The target is a bacterial ParB/Sulfiredoxin domain-containing protein.

Target sequence: MKFKDCFVGEDGNVWRASSLIKASKDFVVFSFDVSSVDQSEILRWKLVNLHDYLNHSRRVYDANLTTPIILRSDGYIMNGWHRVIKALYLKVKYLPAKQFKVDLEPDFSVEDSCSEEESI

Starting nanobody, numbered sequentially like the target: EVQLQASGGGLVQAGGSLRLSCAASRSTIIIIAMGWYRQAPGKQRELVASISRPGNKMYPDSVKGRFAISRDNAENTVYLQMNSLKPEDTAVYYCNTRDSSGRDFWGQGTQVTVSS

The two are predicted to dock like this:
């Protein structure tokens, strides 16, 4: 079964959100300071038409802020950007977060079929 | 190798504030995270605050809203502002850095004592 929710790294490696969630199941949950996020990473999303804009807006609106976001070992957000956007909009100060100490091996490369998000 | 020099500990009454600082030696080593840990007698060392390379900050629930980490990237210096201190915050506080290869570097620790 193919999931659309993936993180695509700069090296072309891909992690499914389901793999990140499974591997982090028993991680300690910390409080992530939402004001500390580098918001320029959000602006890299390419919104080429109204459909893309509405899709992202719907995902923000539907986001569940009690679900922990997932960070790479260097602190980059791998899963939960729509939750971060919702928290910024609602002025929520903290989100639950988990962080890998040792990064998870990728699921596949960009040539494998995951819905690609264009990056800037 | 990164050398860490921490300062700012001491004795303070409950409800008081302290500010810790920790300077990392300059080197060619790329630091991906800096943080503060604490260890009370008979307990395991626990994370108190971290700041990652993109600037993302995390805290355990026991200190969120009372403690604030900040960093001066130009000086490789990390700070911990501790407000509304409680006797339960009494511990040795250690600064830490992590490099891109996953190595941890530790300071010598500084005692923080909060009297009731």
């Amino acid at each position: 079964m193919k999931f659309k929710d993936c993180f695509v790294g700069e090296d072309g490696n891909v992690w499914r959100a389901s793999s990140l969630i499974k591997a982090s199941k028993d991680f300690v949950v910390f409080s992530f300071d939402v004001s500390s996020v580098d918001q320029s990473e959000i602006l890299r999303w390419k919104l080429v038409n109204l459909h893309d804009y509405l899709n992202h807006s719907r995902r923000v609106y539907d986001a569940n802020l009690t679900t922990p976001i997932i960070l790479r070992s260097d602190g980059y957000i791998m899963n939960g950007w729509h939750r971060v956007i919702k928290a910024l909009y609602l002025k929520v100060k903290y989100l639950p977060a988990k962080q890998f100490k040792v990064d998870l091996e990728p699921d596949f490369s960009v040539e494998d079929s995951c819905s690609e998000e264009e990056s800037i | 190798e990164v050398q860490l020099q921490a300062s700012g500990g001491g004795l303070v009454q409950a409800g008081g504030s302290l500010r810790l600082s920790c300077a990392a030696s300059r080197s060619t080593i790329i630091i991906i995270a800096m943080g503060w840990y604490r260890q009370a007698p008979g307990k395991q060392r626990e994370l108190v605050a971290s700041i990652s390379r993109p600037g993302n900050k995390m805290y355990p629930d026991s200190v969120k809203g009372r403690f604030a980490i900040s960093r001066d990237n130009a000086e490789n210096t990390v700070y911990l502002q501790m407000n509304s201190l409680k006797p339960e915050d009494t511990a040795v506080y250690y600064c830490n850095t992590r490099d891109s290869s996953g190595r941890d570097f530790w300071g010598q620790g500084t005692q923080v004592t909060v009297s009731s």

Every structure and outcome here is a computational prediction about the interface, with nothing measured.

## Mutant 1

We begin in the nanobody's CDR2 with Pro54Ala/Gly55Val, and predicted affinity is lower. Ala54 keeps proline's contact with target Gly75 and adds a backbone hydrogen bond to target Asp74, while Val55, like the glycine, only grazes target Ser36. The contacts don't explain the loss, so the starting design remains the incumbent, our best so far.

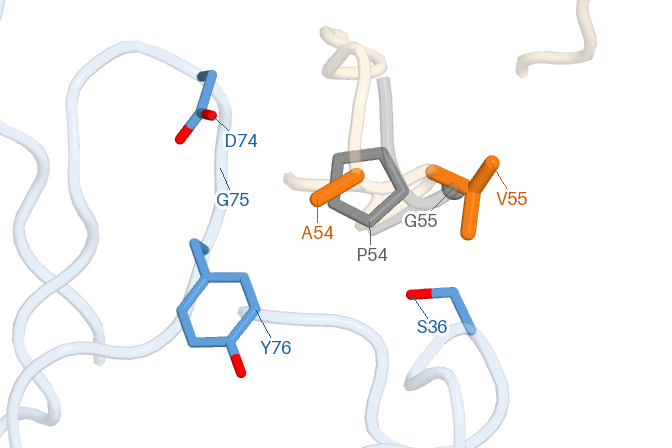
Pro54Ala/Gly55Val near target Ser36, Asp74 and Gly75, with old side chains gray, new ones orange and target residues blue. Only one of the repeated predictions is pictured each time, with dashes for its possible hydrogen bonds; the description keeps to bonds found in a majority of the models.

## Mutant 2

Ser52Thr, also in CDR2, lowers predicted affinity. Serine only brushes the target's Asp74 and Gly75, whereas threonine rests against both. More contact need not be better: the extra methyl group may crowd this loop.

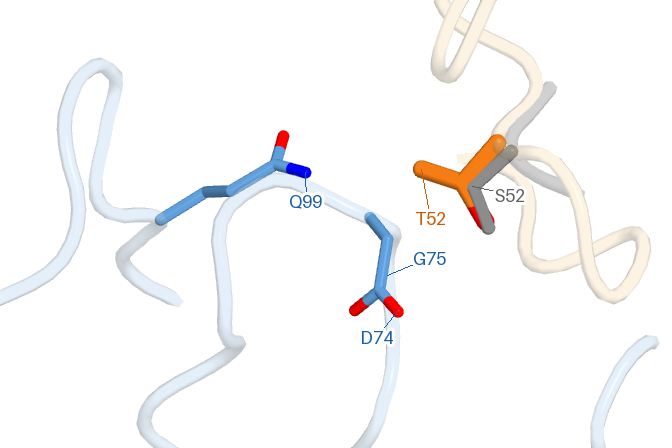
Ser52Thr with target Asp74, Gly75 and Gln99.

## Mutant 3

With Asn56Val/Arg98Lys, predicted affinity is much lower. Valine keeps asparagine's contact with target Phe32 but cannot replace its hydrogen bond to the target's Gly75 backbone. In CDR3, Arg98 lies against target Lys101 despite their like charges, and lysine has no stable contact. Either substitution could be responsible.

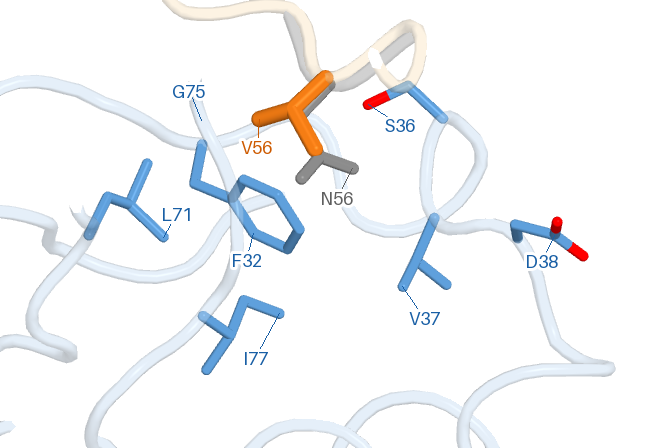
Asn56Val with target Phe32, Ser36 and Gly75.

## Mutant 4

Asn56Lys/Tyr59Asp also leaves predicted affinity far lower. The complex cannot be modelled reliably, so we know only the old contacts: those of Asn56, plus Tyr59's backbone pairing with target Ser31 and its packing against target Tyr94. Two new charges arrive in CDR2 together, and we cannot separate their effects.

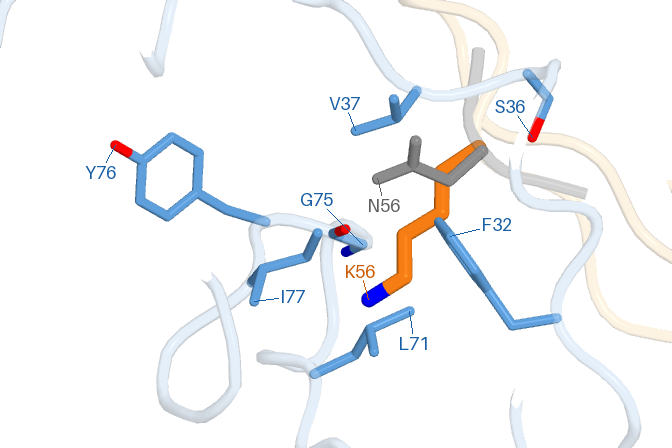
Asn56Lys laid onto the earlier pose, near target Phe32 and Gly75.

## Mutant 5

Next is Asn56Gly, and predicted affinity is higher. The hydrogen bond to target Gly75 goes, and glycine merely skims target Phe32 and Ser36. That bond is evidently dispensable, and a smaller residue may simply fit better here. This mutant becomes the incumbent.

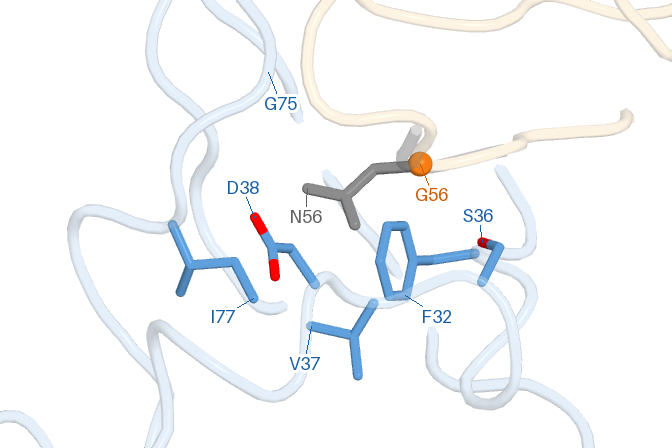
Asn56Gly with target Phe32, Ser36 and Gly75.

## Mutant 6

Gly55Lys/Ser101Ala brings much lower predicted affinity, with no dependable binding position. In the incumbent, Gly55 hardly reaches target Ser36, and Ser101 in CDR3 has no lasting contact. Perhaps CDR2 needs glycine's flexibility, though neither substitution at 55 has come alone.

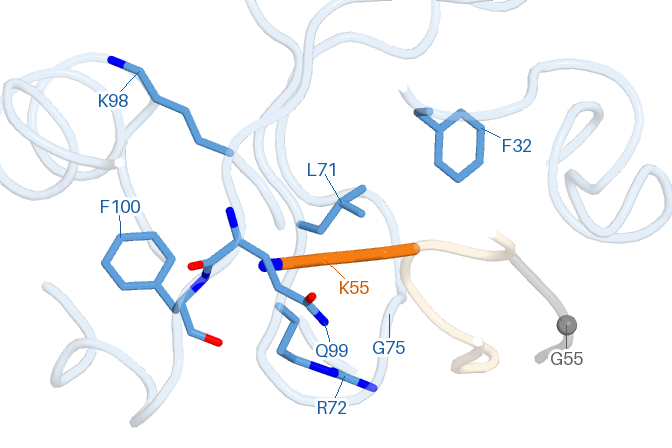
Gly55Lys laid onto the earlier pose, near target Phe32, Leu71 and Gly75.

## Mutant 7

For Tyr59Thr, predicted affinity is far lower, and the docking becomes uncertain. Threonine could in principle keep the backbone bond to target Ser31, so the likelier problem is losing the ring that lies against target Tyr94.

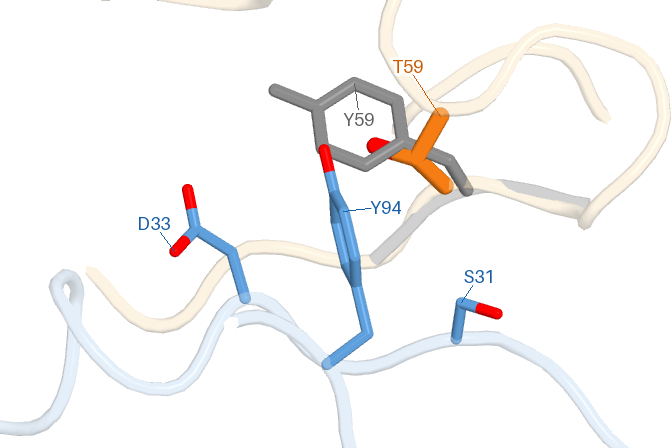
Tyr59Thr laid onto the earlier pose, with target Ser31, Asp33 and Tyr94.

## Mutant 8

Arg53Phe, in CDR2, sends predicted affinity sharply lower. Arginine has only a glancing contact with target Asp74, and phenylalanine has no consistent partner. So small a change hardly explains the drop, although positive charge near this acidic residue may help.

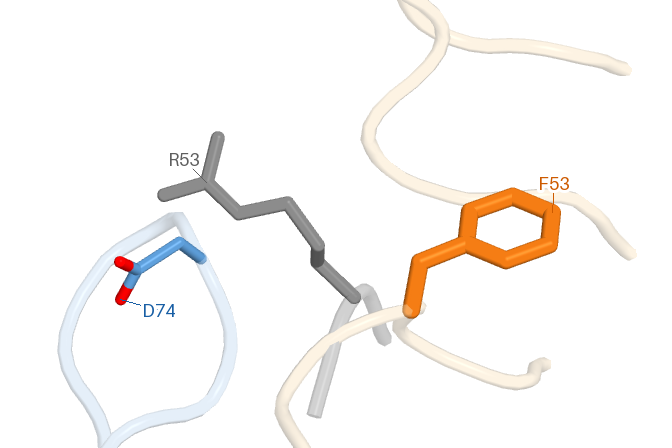
Arg53Phe with target Asp74.

## Mutant 9

In CDR3, Gly102Asp makes predicted affinity much lower. Glycine has no regular contact, and aspartate just reaches the target's Lys101 and Val102 without forming a salt bridge. Meanwhile the nanobody's Arg98 loses its contact with Lys101, suggesting that the new acid disturbs the loop.

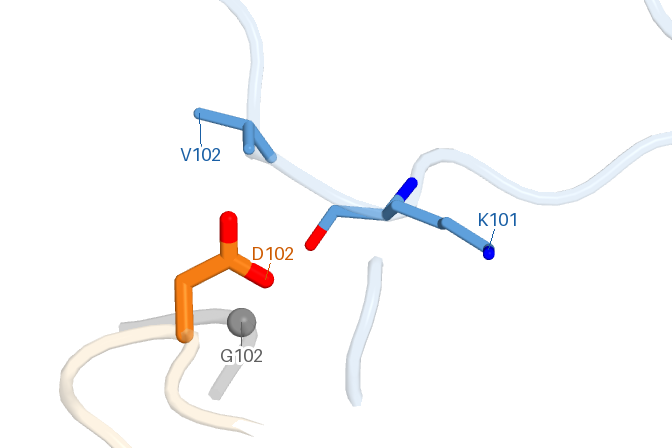
Gly102Asp with target Lys101 and Val102.

## Mutant 10

Ile32Tyr, in CDR1, leaves predicted affinity about the same. Both side chains lie against target Ser73 and Asp74, and the nanobody's Arg53 gains a backbone hydrogen bond to Asp74. There seems to be room for a ring but no reward for it, and the incumbent stays.

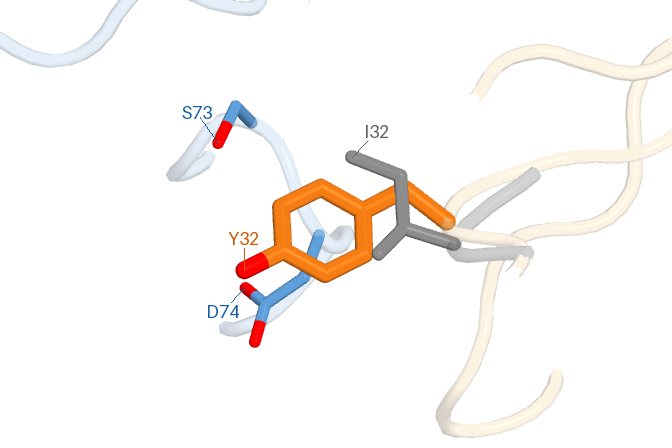
Ile32Tyr with target Ser73 and Asp74.

## Mutant 11

With Tyr59Val, predicted affinity is again far lower, and no trustworthy complex emerges. Valine is hydrophobic and, like threonine, suits a strand, yet neither replaces tyrosine. That strengthens the inference that a large ring against target Tyr94 supports the backbone pairing with target Ser31.

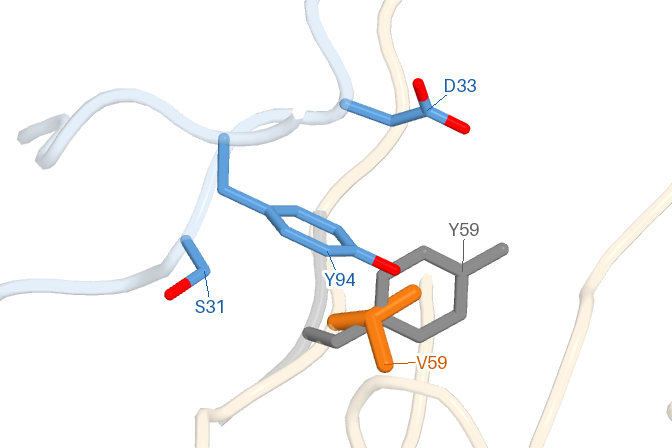
Tyr59Val laid onto the earlier pose, with target Ser31, Asp33 and Tyr94.

## Mutant 12

Lys57His/Asp104Trp gives much lower predicted affinity and an unreliable placement. In the incumbent, the backbone of CDR2's Lys57 hydrogen-bonds to target Asp33 and Ser36, while CDR3's Asp104 forms a salt bridge with target Lys101. Tryptophan cannot make that bridge, but histidine may share the blame.

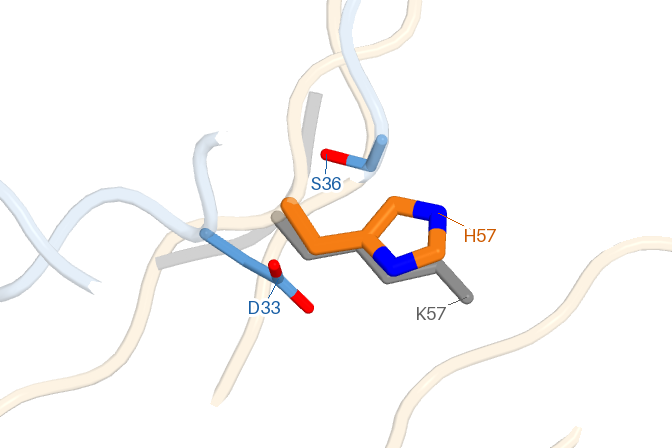
Lys57His with target Asp33 and Ser36.

## Mutant 13

Now Pro54Arg, for which predicted affinity is higher. Proline rests on target Gly75 and Tyr76. Arginine keeps the Tyr76 contact and forms salt bridges with the target's Glu10, Glu41 and Asp74. Reaching this acidic cluster apparently outweighs repulsion from nearby target Arg72. Arg54 joins Gly56 in the new incumbent.

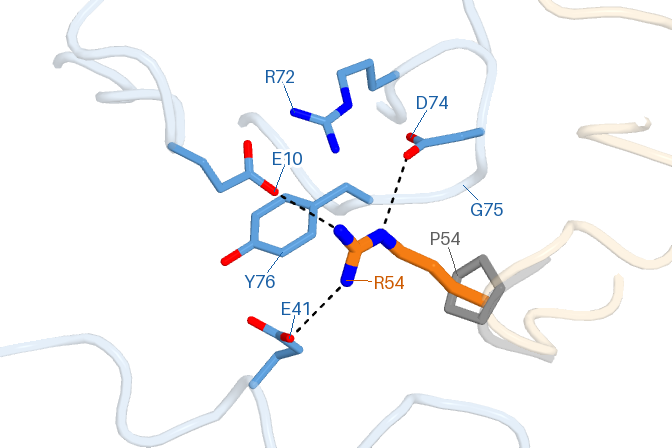
Pro54Arg with target Glu10, Glu41, Arg72, Asp74 and Tyr76.

## Mutant 14

Ser52Arg drives predicted affinity far lower, and the model cannot settle on a binding mode. Serine sits lightly beside target Asp74 and Gly75. Since threonine also loses here, limited space seems to matter more than the chance of pairing with an acid.

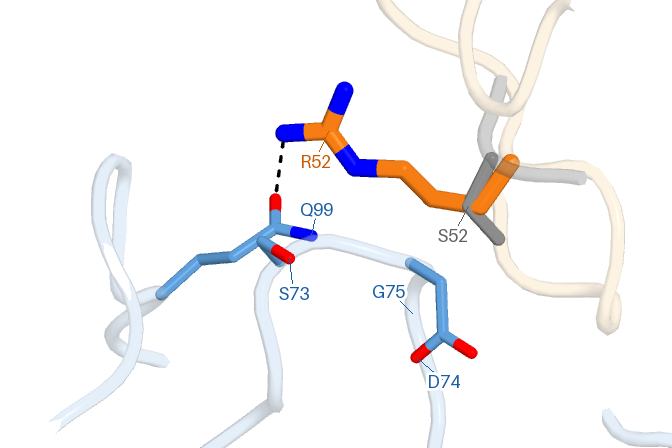
Ser52Arg with target Asp74, Gly75 and Gln99.

## Mutant 15

With Ala33Asn/Gly56Ala, predicted affinity is higher. Ala56 nestles against target Phe32 and Gly75, where glycine offers little. In CDR1, Asn33 grazes target Gln99, where alanine has no steady partner. The nanobody's Ser52 also gains a hydrogen bond to Gln99 and closer contact with target Asp74. A methyl group may be enough to fill the space at 56, but we cannot divide the credit. Both substitutions enter the incumbent.

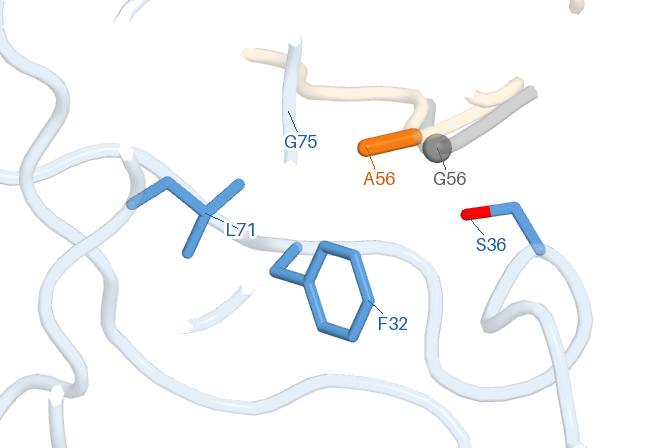
Gly56Ala with target Phe32, Ser36, Leu71 and Gly75.

## Mutant 16

Predicted affinity for Arg54Pro/Met58Arg is much lower, with no credible docking. Proline gives up Arg54's salt bridges and the backbone bond it now makes with target Asp74. Met58, in CDR2, lies against target Phe30, Phe32 and Gln99. Earlier designs dock with Pro54, so a charge on that largely aromatic patch is the stronger suspect.

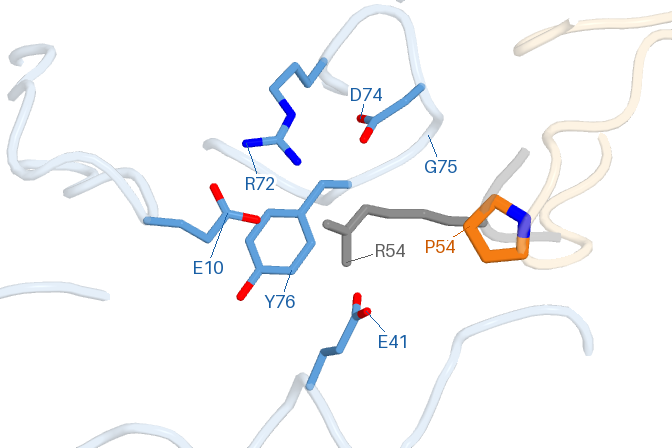
Arg54Pro laid onto the earlier pose, with target Glu10, Glu41 and Asp74.

## Mutant 17

Ile32Val/Met58Leu leaves predicted affinity essentially unchanged. Val32 still meets target Ser73 and Asp74, and Leu58 keeps methionine's partners while adding target Leu71. Conservative hydrophobic swaps appear tolerated, but the incumbent holds.

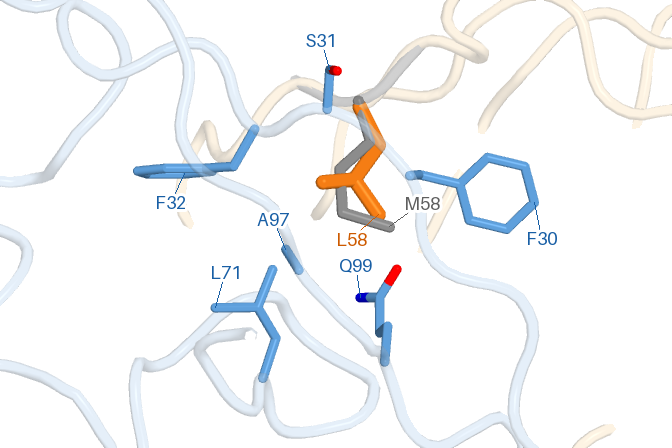
Met58Leu with target Phe30, Phe32, Leu71 and Gln99.

## Mutant 18

For Arg54Asn/Gly102Thr, predicted affinity is about level with the incumbent's. Asn54 loses the salt bridges but hydrogen-bonds to target Glu41 and the backbones of target Asp74 and Gly75. Thr102 makes fuller contact with target Val102 than glycine does. Hydrogen bonds may stand in for charge at 54, or threonine may offset a loss. Neither substitution is kept.

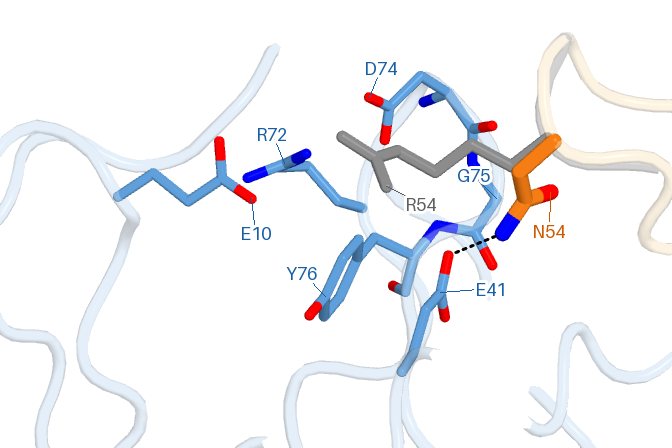
Arg54Asn with target Glu10, Glu41, Asp74 and Gly75.

## The design and its target

The best design is mutant 15, which differs from the start by Ala33Asn/Pro54Arg/Asn56Ala. Its interface is modelled with confidence, and its predicted affinity is much higher than the starting nanobody's.

Final sequence: EVQLQASGGGLVQAGGSLRLSCAASRSTIIIINMGWYRQAPGKQRELVASISRRGAKMYPDSVKGRFAISRDNAENTVYLQMNSLKPEDTAVYYCNTRDSSGRDFWGQGTQVTVSS

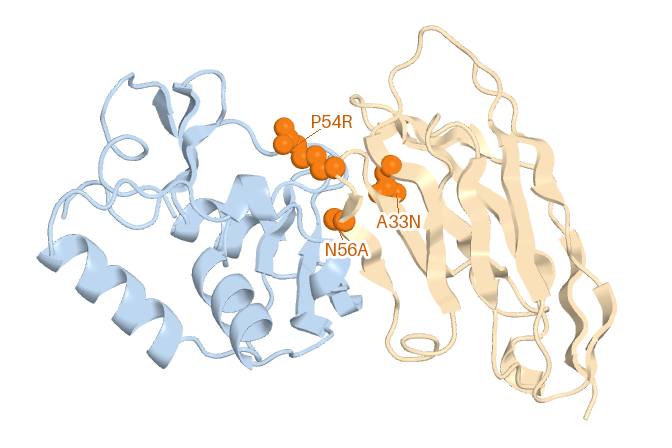
The final complex, with the target pale blue, the nanobody pale orange and side chains that differ from the start as orange spheres.

The predictions favor an interface carried by CDR2, with the backbones of Lys57 and Tyr59 paired to the target's Asp33 and Ser31. They favor tyrosine at 59 against target Tyr94, and methionine or leucine at 58 against target Phe30 and Phe32. Position 54 does best with a polar side chain facing the target's acids: arginine is the clearest gain, and asparagine a possible alternative. Small residues suit the neighboring positions, with serine at 52 and alanine or glycine at 56.

Around this core, the favored design keeps Arg53 and Gly55, along with Arg98 and Asp104 beside target Lys101. Its framework residues Leu47, Pro60, Asp61, Lys64 and Gly65 contact the target's Phe30, Ser31 and Tyr94, though none is varied here. Nanobody position 32 is comparatively forgiving.

The predictions argue against enlarging Ser52, shrinking Tyr59, or placing phenylalanine at 53, aspartate at 102 or, probably, a charge at 58. An added contact alone is no guarantee of higher predicted affinity on this target.